A binder for this bacterial STAS domain-containing protein had to match two kinds of chemistry within one site. Part of the surface offered serines and asparagines, polar groups that need new hydrogen-bond partners when stripped of water, while the rest was largely hydrophobic.

The target sequence was: MKNFDNGYLQIILTRKGGAVSMSWQGKSDDSNPSVSLNPYLEQLVNELKGDELFIEYNTLKYMNSSTVMPIMQFMKNLEAGGIKTMITYDSGSDWQRATFSALQALSCIMNNITVKAI

The starting design, a 92-residue minibinder, was: MNNEKVKEVFEPLYEQVESMGKEFKEDPSYTPDIVRKQAADLKGIVKDFFEDNVHDDDDDEELEELEEMYEEVLDLIDDMSEEVIEEKEAEQ

Structure prediction before any mutation:
């Protein structure tokens, strides 16, 4: 499994047995982030078969509205793959609360995805 | 699938569309081509969400309400993208 790093946004993966931690760090302010994120995240879904996934957004300093779409697609692909996933974000941050409201709502109709504030 | 939970997803989607439109207008890096692509991508996500979670054997009143919310979100995305693109092309 490969980390993502475009100089501004880092996605760091750590595998421990059947569990994978994914930490989003830095800033996602690309006006067209799906071009690089969608193929990266799609490949990860294929590699995560049989694993549990923990996604940590609380370390992310900023995310624009355009980045929500590849994350939504990633969640749909994880759900379709049956990959149990816990997503955490920082509810003490006004921008994270606003950004993650749609993602949290989407998770409520999914069987394998939980979105949780820290 | 609980259709009440499906309805609860639409309000955050309305807010997401509004946020996208505001951001698109404020940042010159959002070209008309990028705006078109992102609007199309969001419409695809909304369509998949509706098709995956709305069922024919639901209450007719609930089904009609969900269809209205679905069409409303799609119209909102189209209206947002058209407005943004017109504004950006006028600035050339």
């Amino acid at each position: 499994m490969k980390n993502f790093d475009n100089g501004y946004l880092q996605i760091i993966l750590t595998r421990k047995g059947g569990a994978v931690s994914m930490s989003w760090q830095g800033k996602s302010d690309d006006s067209n982030p799906s071009v690089s994120l969608n193929p990266y995240l799609e490949q990860l879904v294929n590699e995560l078969k049989g694993d549990e996934l923990f996604i940590e957004y609380n370390t992310l300093k900023y995310m624009n509205s355009s980045t929500v779409m590849p994350i939504m697609q990633f969640m749909k692909n994880l759900e379709a793959g049956g990959i149990k996933t816990m997503i955490t974000y920082d509810s003490g941050s006004d921008w994270q609360r606003a950004t993650f409201s749609a993602l949290q709502a989407l998770s409520c109709i999914m069987n394998n995805i939980t979105v949780k504030a820290i | 699938m609980n259709n009440e939970k499906v309805k609860e997803v639409f309000e955050p989607l309305y807010e997401q569309v509004e946020s996208m439109g505001k951001e698109f207008k404020e940042d010159p890096s959002y070209t008309p081509d990028i705006v078109r692509k992102q609007a199309a991508d969001l419409k695809g996500i909304v369509k998949d969400f509706f098709e995956d979670n709305v069922h024919d054997d639901d209450d007719d009143e609930e089904l009609e309400e969900l269809e209205e919310m679905y069409e409303e979100v799609l119209d909102l995305i189209d209206d947002m993208s058209e407005e943004v693109i017109e504004e950006k092309e006028a600035e050339q």

All structures were computed rather than measured, and each effect on binding was a judgment drawn from the modelled interface.

The binder faced the site with its first two helices and the loop between them, reaching from the target's polar Ser31, Ser65 and Ser66 across Met69 and Met72 to Leu106 and Ile109. Each mutant was made from, and compared with, the best design so far, called the template.

The substitution F49E altered a helix 2 phenylalanine that rested against target Leu106 and Ile109. Weaker binding was computed for this mutant. Glu49 still reached Leu106 but lost Ile109, and a carboxylate probably made a poor neighbor for these hydrocarbon side chains.

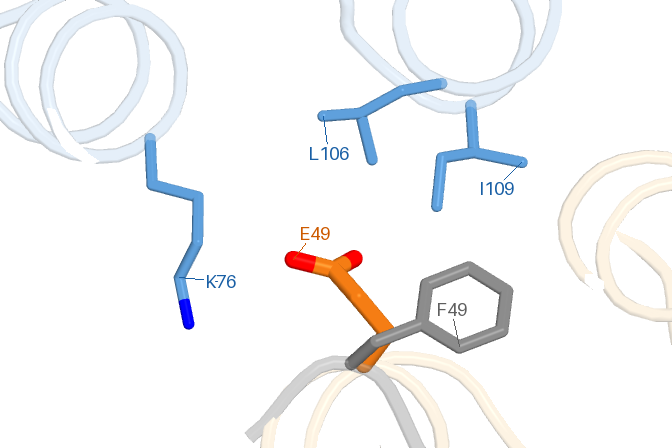
F49E is shown with the old side chain in gray, the new one in orange, and target Lys76, Leu106 and Ile109 in blue. In every panel, a dashed line is a polar contact in that particular model; the description keeps to bonds found in a majority of the models.

Y30F removed the hydroxyl from a loop tyrosine that lay against target Ser31 and Ser66 and hydrogen-bonded to the latter. The mutant was expected to bind more weakly than the template. Phe30 kept only the contact with Ser31, although binder Met20 now met Ser65. The hydroxyl apparently tied the loop to Ser66.

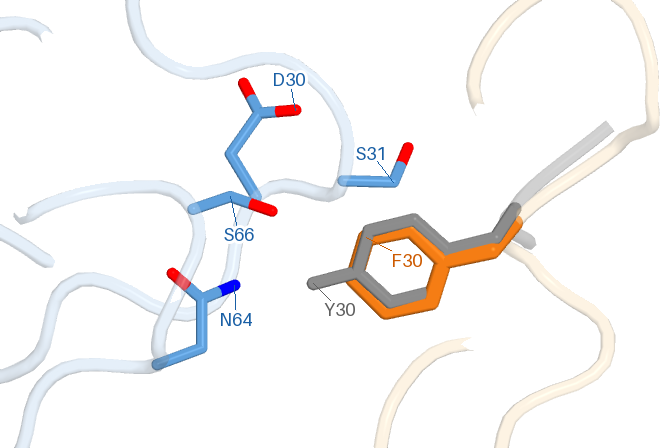
Y30F is shown with target Asp30, Ser31, Asn64 and Ser66.

M20L replaced a helix 1 methionine that only grazed target Ser65 and Met69. If this substitution was made, binding was predicted to be better, and the mutant became the template. Leu20 settled against Ser65. Binder Glu23 exchanged its hydrogen bond to the Ser65 side chain for bonds to the backbone and side chain of target Ser66, while binder Ser29 lost its backbone bond to target Ser31. The shorter, branched leucine may have let the neighboring polar groups seat more favorably.

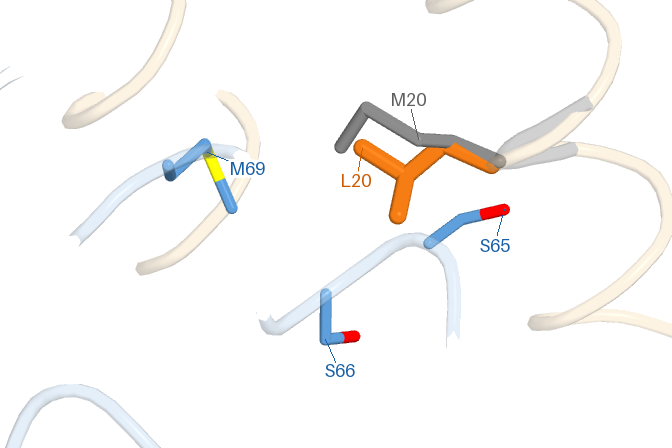
M20L is shown with target Ser65, Ser66 and Met69.

L20F put an aromatic ring in place of that leucine, which touched target Ser65. Introducing it lowered predicted binding, so leucine stayed. Phe20 reached Ser65, Ser66 and Met69, but binder Gln16 lost its hydrogen bond to the Ser65 backbone, and binder Glu23 switched from the Ser66 side chain back to that of Ser65. The broader packing seemed to come at the expense of polar geometry.

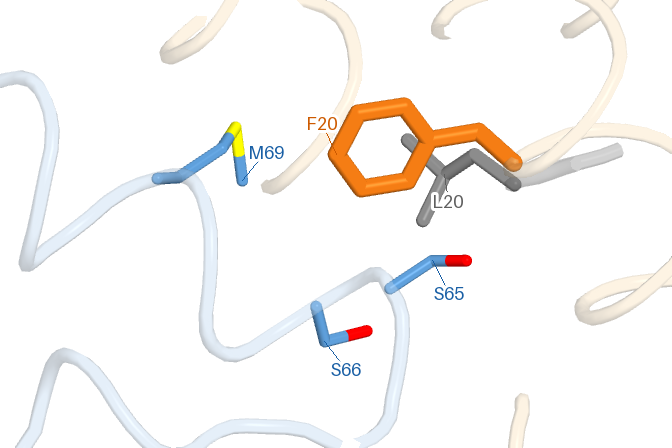
L20F is shown with target Ser65, Ser66 and Met69.

E23Y changed the helix 1 glutamate that lay against target Asn64 and Ser65 and hydrogen-bonded to the backbones of Ser65 and Ser66 and to the Ser66 hydroxyl. With tyrosine in place, the target was predicted to be engaged far worse than by the template. No reliable binding arrangement emerged, perhaps because a bulky phenol could not accept hydrogen bonds as the carboxylate had.

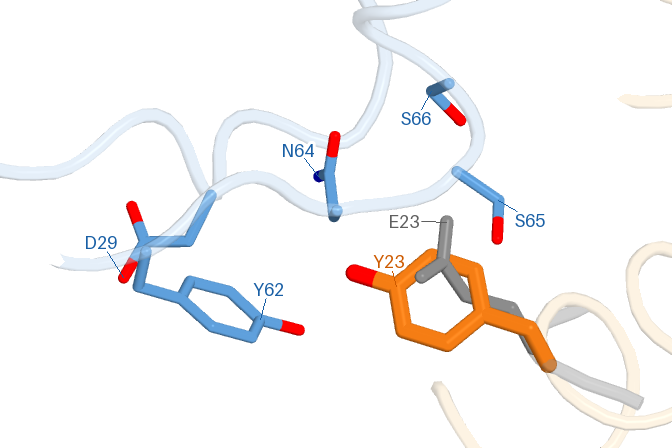
E23Y is laid onto the template's pose, beside target Asp29, Tyr62, Asn64, Ser65 and Ser66.

E23A cut the same glutamate back to a methyl group, removing the atoms that bonded to target Ser65 and Ser66. Far weaker binding was computed, and the binder's position became uncertain. Since alanine adds no bulk, loss of the carboxylate was the simplest explanation for both mutants.

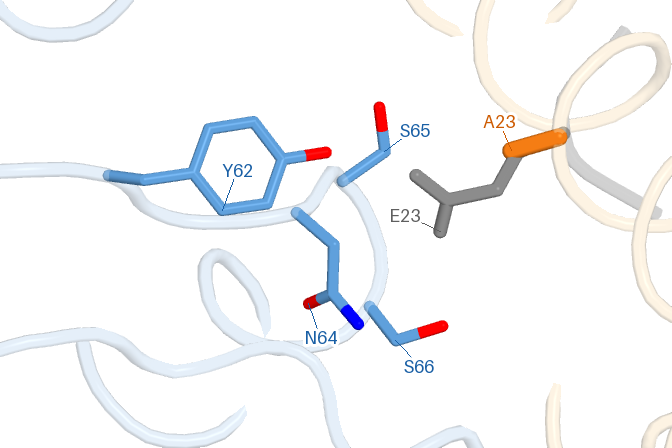
E23A is laid onto the template's pose, beside target Tyr62, Asn64, Ser65 and Ser66.

P12A replaced a proline within helix 1 that touched target Ala102. This mutant was expected to bind more strongly than the template and was carried forward, giving M20L/P12A. Ala12 touched the same residue, and binder Phe49 lost contact with target Leu106, so the contacts did not explain the gain. Proline lacks the amide hydrogen used in helical hydrogen bonding, and alanine may have allowed a more regular helix.

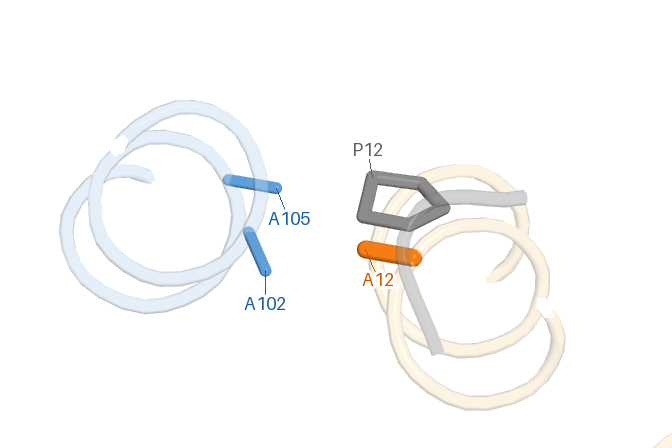
P12A is shown with target Ala102 and Ala105.

E23Y was then made in this new template, where the glutamate still bonded to target Ser65 and Ser66. If tyrosine took its place, binding was again predicted to be far poorer. The complex could not be modelled with confidence, suggesting that Ala12 had not relieved the dependence on Glu23.

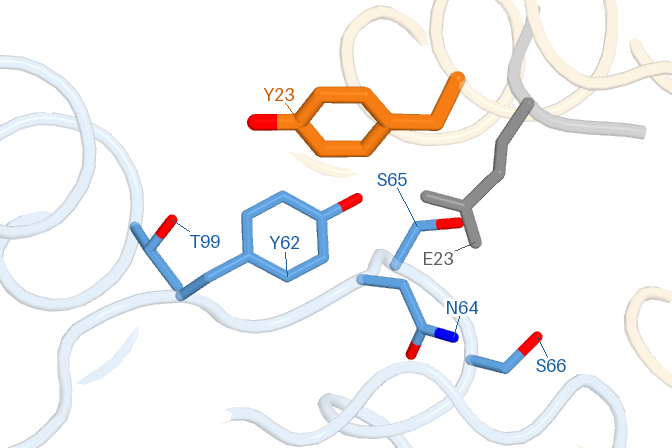
E23Y is shown with target Tyr62, Asn64, Ser65, Ser66 and Thr99.

V9A trimmed a helix 1 valine that contacted target Ala105, Leu106 and Ile109. Introducing it left predicted binding about the same, and the template was kept. Ala9 retained only Leu106, but binder Leu13 now met that residue too, possibly making up the difference.

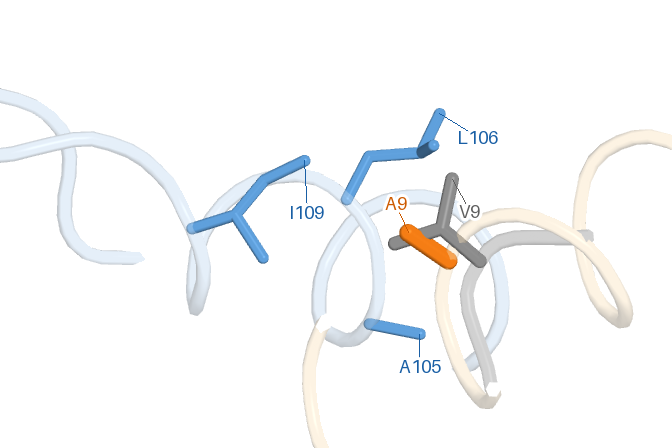
V9A is shown with target Ala105, Leu106 and Ile109.

Q38F replaced a helix 2 glutamine that hydrogen-bonded to the target's Ser31 backbone and Ser66 side chain and leaned on Met69. With phenylalanine there, modelled engagement of the target was far worse than with the template. The mutant had no dependable placement. The amide had probably served to bridge two segments of the target, which a ring without polar groups could not do.

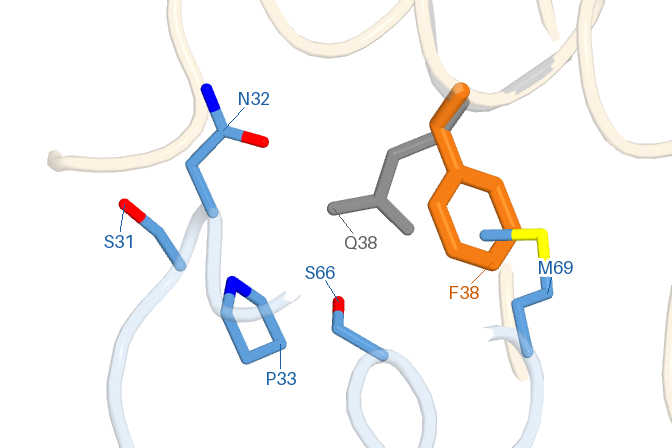
Q38F is laid onto the template's pose, beside target Ser31, Asn32, Pro33, Ser66 and Met69.

E23V exchanged the glutamate bonded to target Ser65 and Ser66 for a branched hydrocarbon. Computed binding was far weaker, and no trustworthy complex was obtained. Hydrophobic bulk of intermediate size seemed no more able than alanine or tyrosine to stand in for the carboxylate.

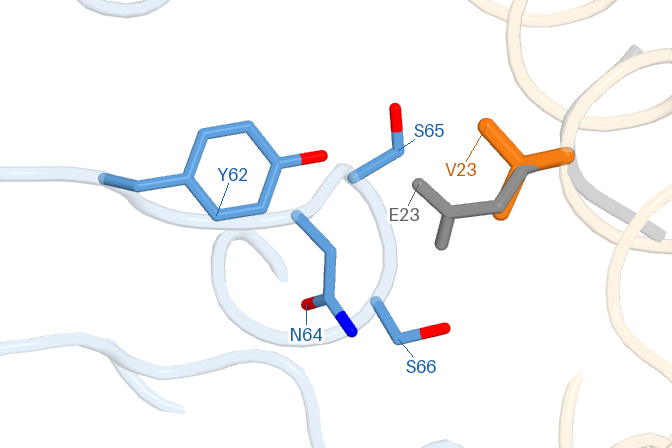
E23V is laid onto the template's pose, beside target Tyr62, Asn64, Ser65 and Ser66.

L20H placed an imidazole where leucine rested on target Ser65. The mutant was expected to show weaker binding than the template. His20 hydrogen-bonded to the Ser65 backbone and touched Ser65 and Met69, but binder Gln16 lost its own bond to that backbone. Both rings tried here had cost Gln16 this bond, which suggested crowding.

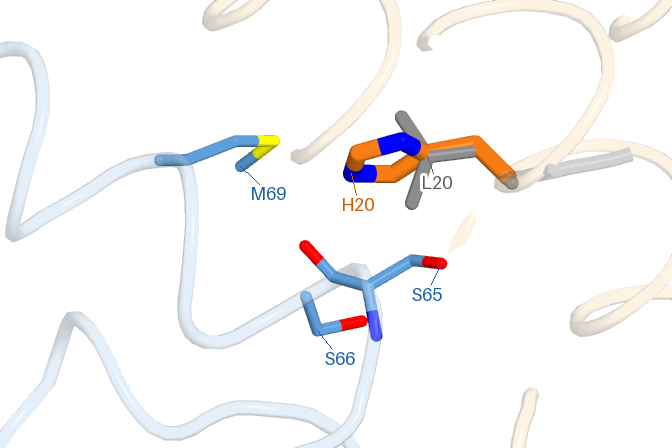
L20H is shown with target Ser65, Ser66 and Met69.

E8D shortened a helix 1 glutamate that scarcely reached target Ala105. If aspartate was used, predicted binding was comparable, and the template stood. Asp8 stayed equally marginal, so side-chain length probably mattered little here.

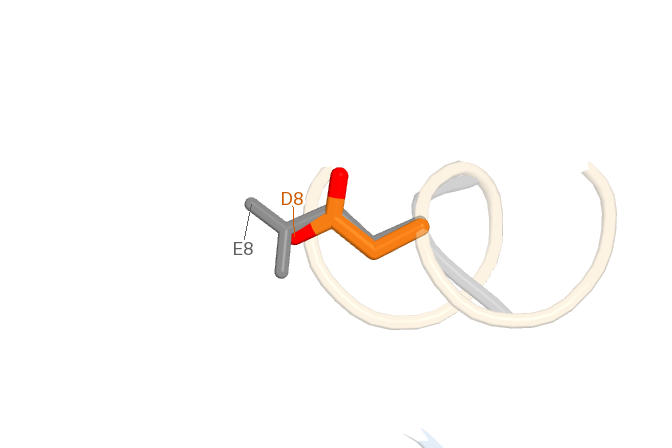
E8D is shown with no target residue near enough to be drawn.

E23A was repeated, now alongside Ala12, again removing the group that bonded to target Ser65 and Ser66. Introducing it sharply lowered predicted binding. The binder's orientation was once more unresolved, consistent with a need for those hydrogen bonds in either template.

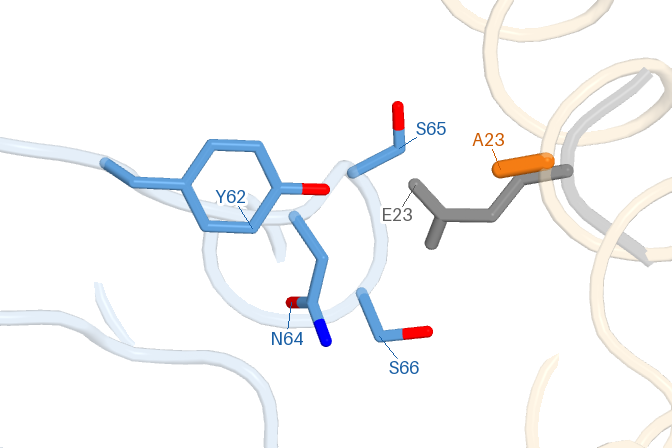
E23A is shown with target Tyr62, Asn64, Ser65 and Ser66.

I45F enlarged a helix 2 isoleucine that sat against target Met69 and Met72. With phenylalanine in place, the target was predicted to be engaged better, and this mutant became the template. Phe45 kept both methionines and added Lys76 and Leu106, while binder Phe49 regained Leu106. Binder Val9, Gln38 and Asp48 gave up packing against target Ile109, Met69 and Lys76, respectively. The ring likely covered the hydrophobic surface well enough to outweigh those losses.

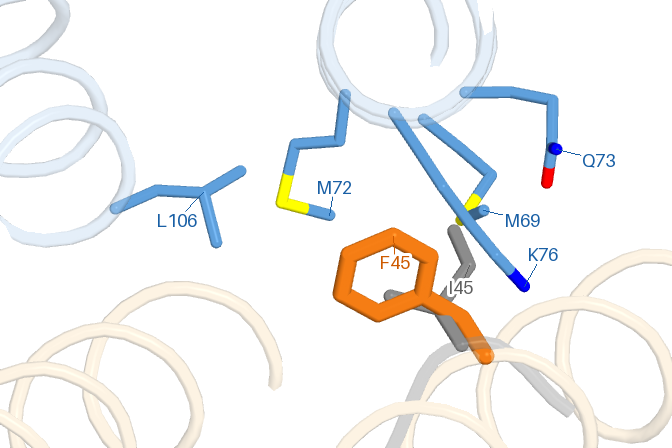
I45F is shown with target Met69, Met72, Gln73, Lys76 and Leu106.

V6I added a carbon to a helix 1 valine that brushed target Ile109. The mutant was expected to bind on par with the template and was not retained. Ile6 made the same glancing contact, apparently lying too far out to pack firmly.

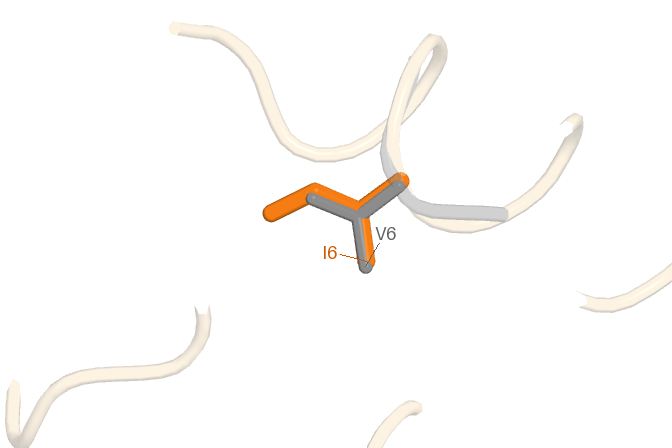
V6I is shown with no target residue within drawing range.

E91A removed a charge from helix 3, at a position with no persistent target contact. If alanine was substituted, binding was predicted to be comparable, so the template remained. Ala91 also lacked a steady partner, which probably accounted for the result.

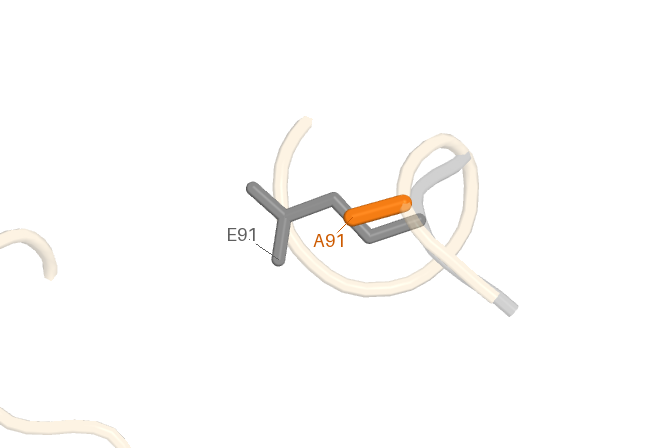
E91A is shown without target residues, none being close enough.

S29A took the hydroxyl from a loop serine that by then only skimmed target Ser31. Introducing it left modelled binding essentially intact, and the template was unchanged. Ala29 touched Ser31 just as lightly, suggesting that this hydroxyl contributed little.

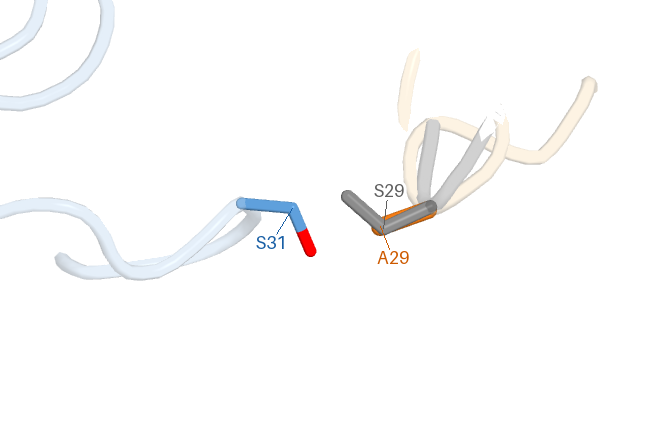
S29A is shown with target Ser31.

E8M put a nonpolar chain in place of the glutamate at the fringe of target Ala105. With methionine there, the target was predicted to be engaged about as well as by the template, which was kept. Met8 hardly touched Ala105 either, so charge seemed as unimportant here as length.

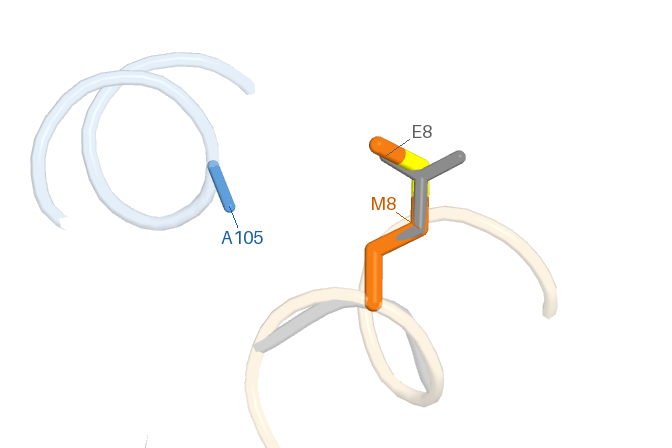
E8M is shown with target Ala105.

The best design overall was P12A/M20L/I45F, which had a confidently modelled interface and was predicted to bind far better than the starting design. Its sequence was: MNNEKVKEVFEALYEQVESLGKEFKEDPSYTPDIVRKQAADLKGFVKDFFEDNVHDDDDDEELEELEEMYEEVLDLIDDMSEEVIEEKEAEQ

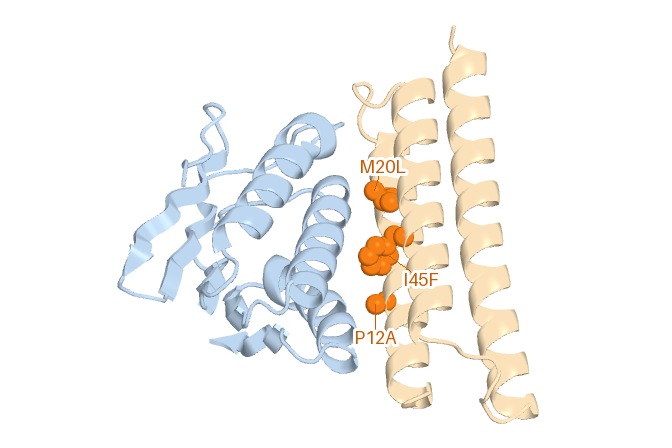
The whole final complex is shown with the target in pale blue, the binder in pale orange and the P12A/M20L/I45F side chains as orange spheres.

The predictions favored, above all, hydrogen-bonding partners for the target's serines. Binder Glu23 held Ser65 and Ser66, Gln38 bridged Ser31 and Ser66, and the Tyr30 hydroxyl bonded to Ser66. Every replacement tried at 23 or 38 brought a large predicted loss, and removing that hydroxyl a smaller one. Binder Gln16 and Ser19 also bonded to Ser65 in the final model, though neither was varied. Beside this network, position 20 did best with leucine, and rings were disfavored even when they added contacts.

On the hydrophobic side, the predictions favored phenylalanine at binder positions 45 and 49, covering target Met69, Met72, Leu106 and Ile109, with binder Asp48 forming a salt bridge to target Lys76 nearby. Alanine was preferred at binder position 12, whereas the substitutions tried at 6, 8, 9, 29 and 91 made little difference. By these predictions, the things to avoid were proline at 12, a ring at 20, a carboxylate at 49 and, most of all, loss of the glutamate at 23 or the glutamine at 38.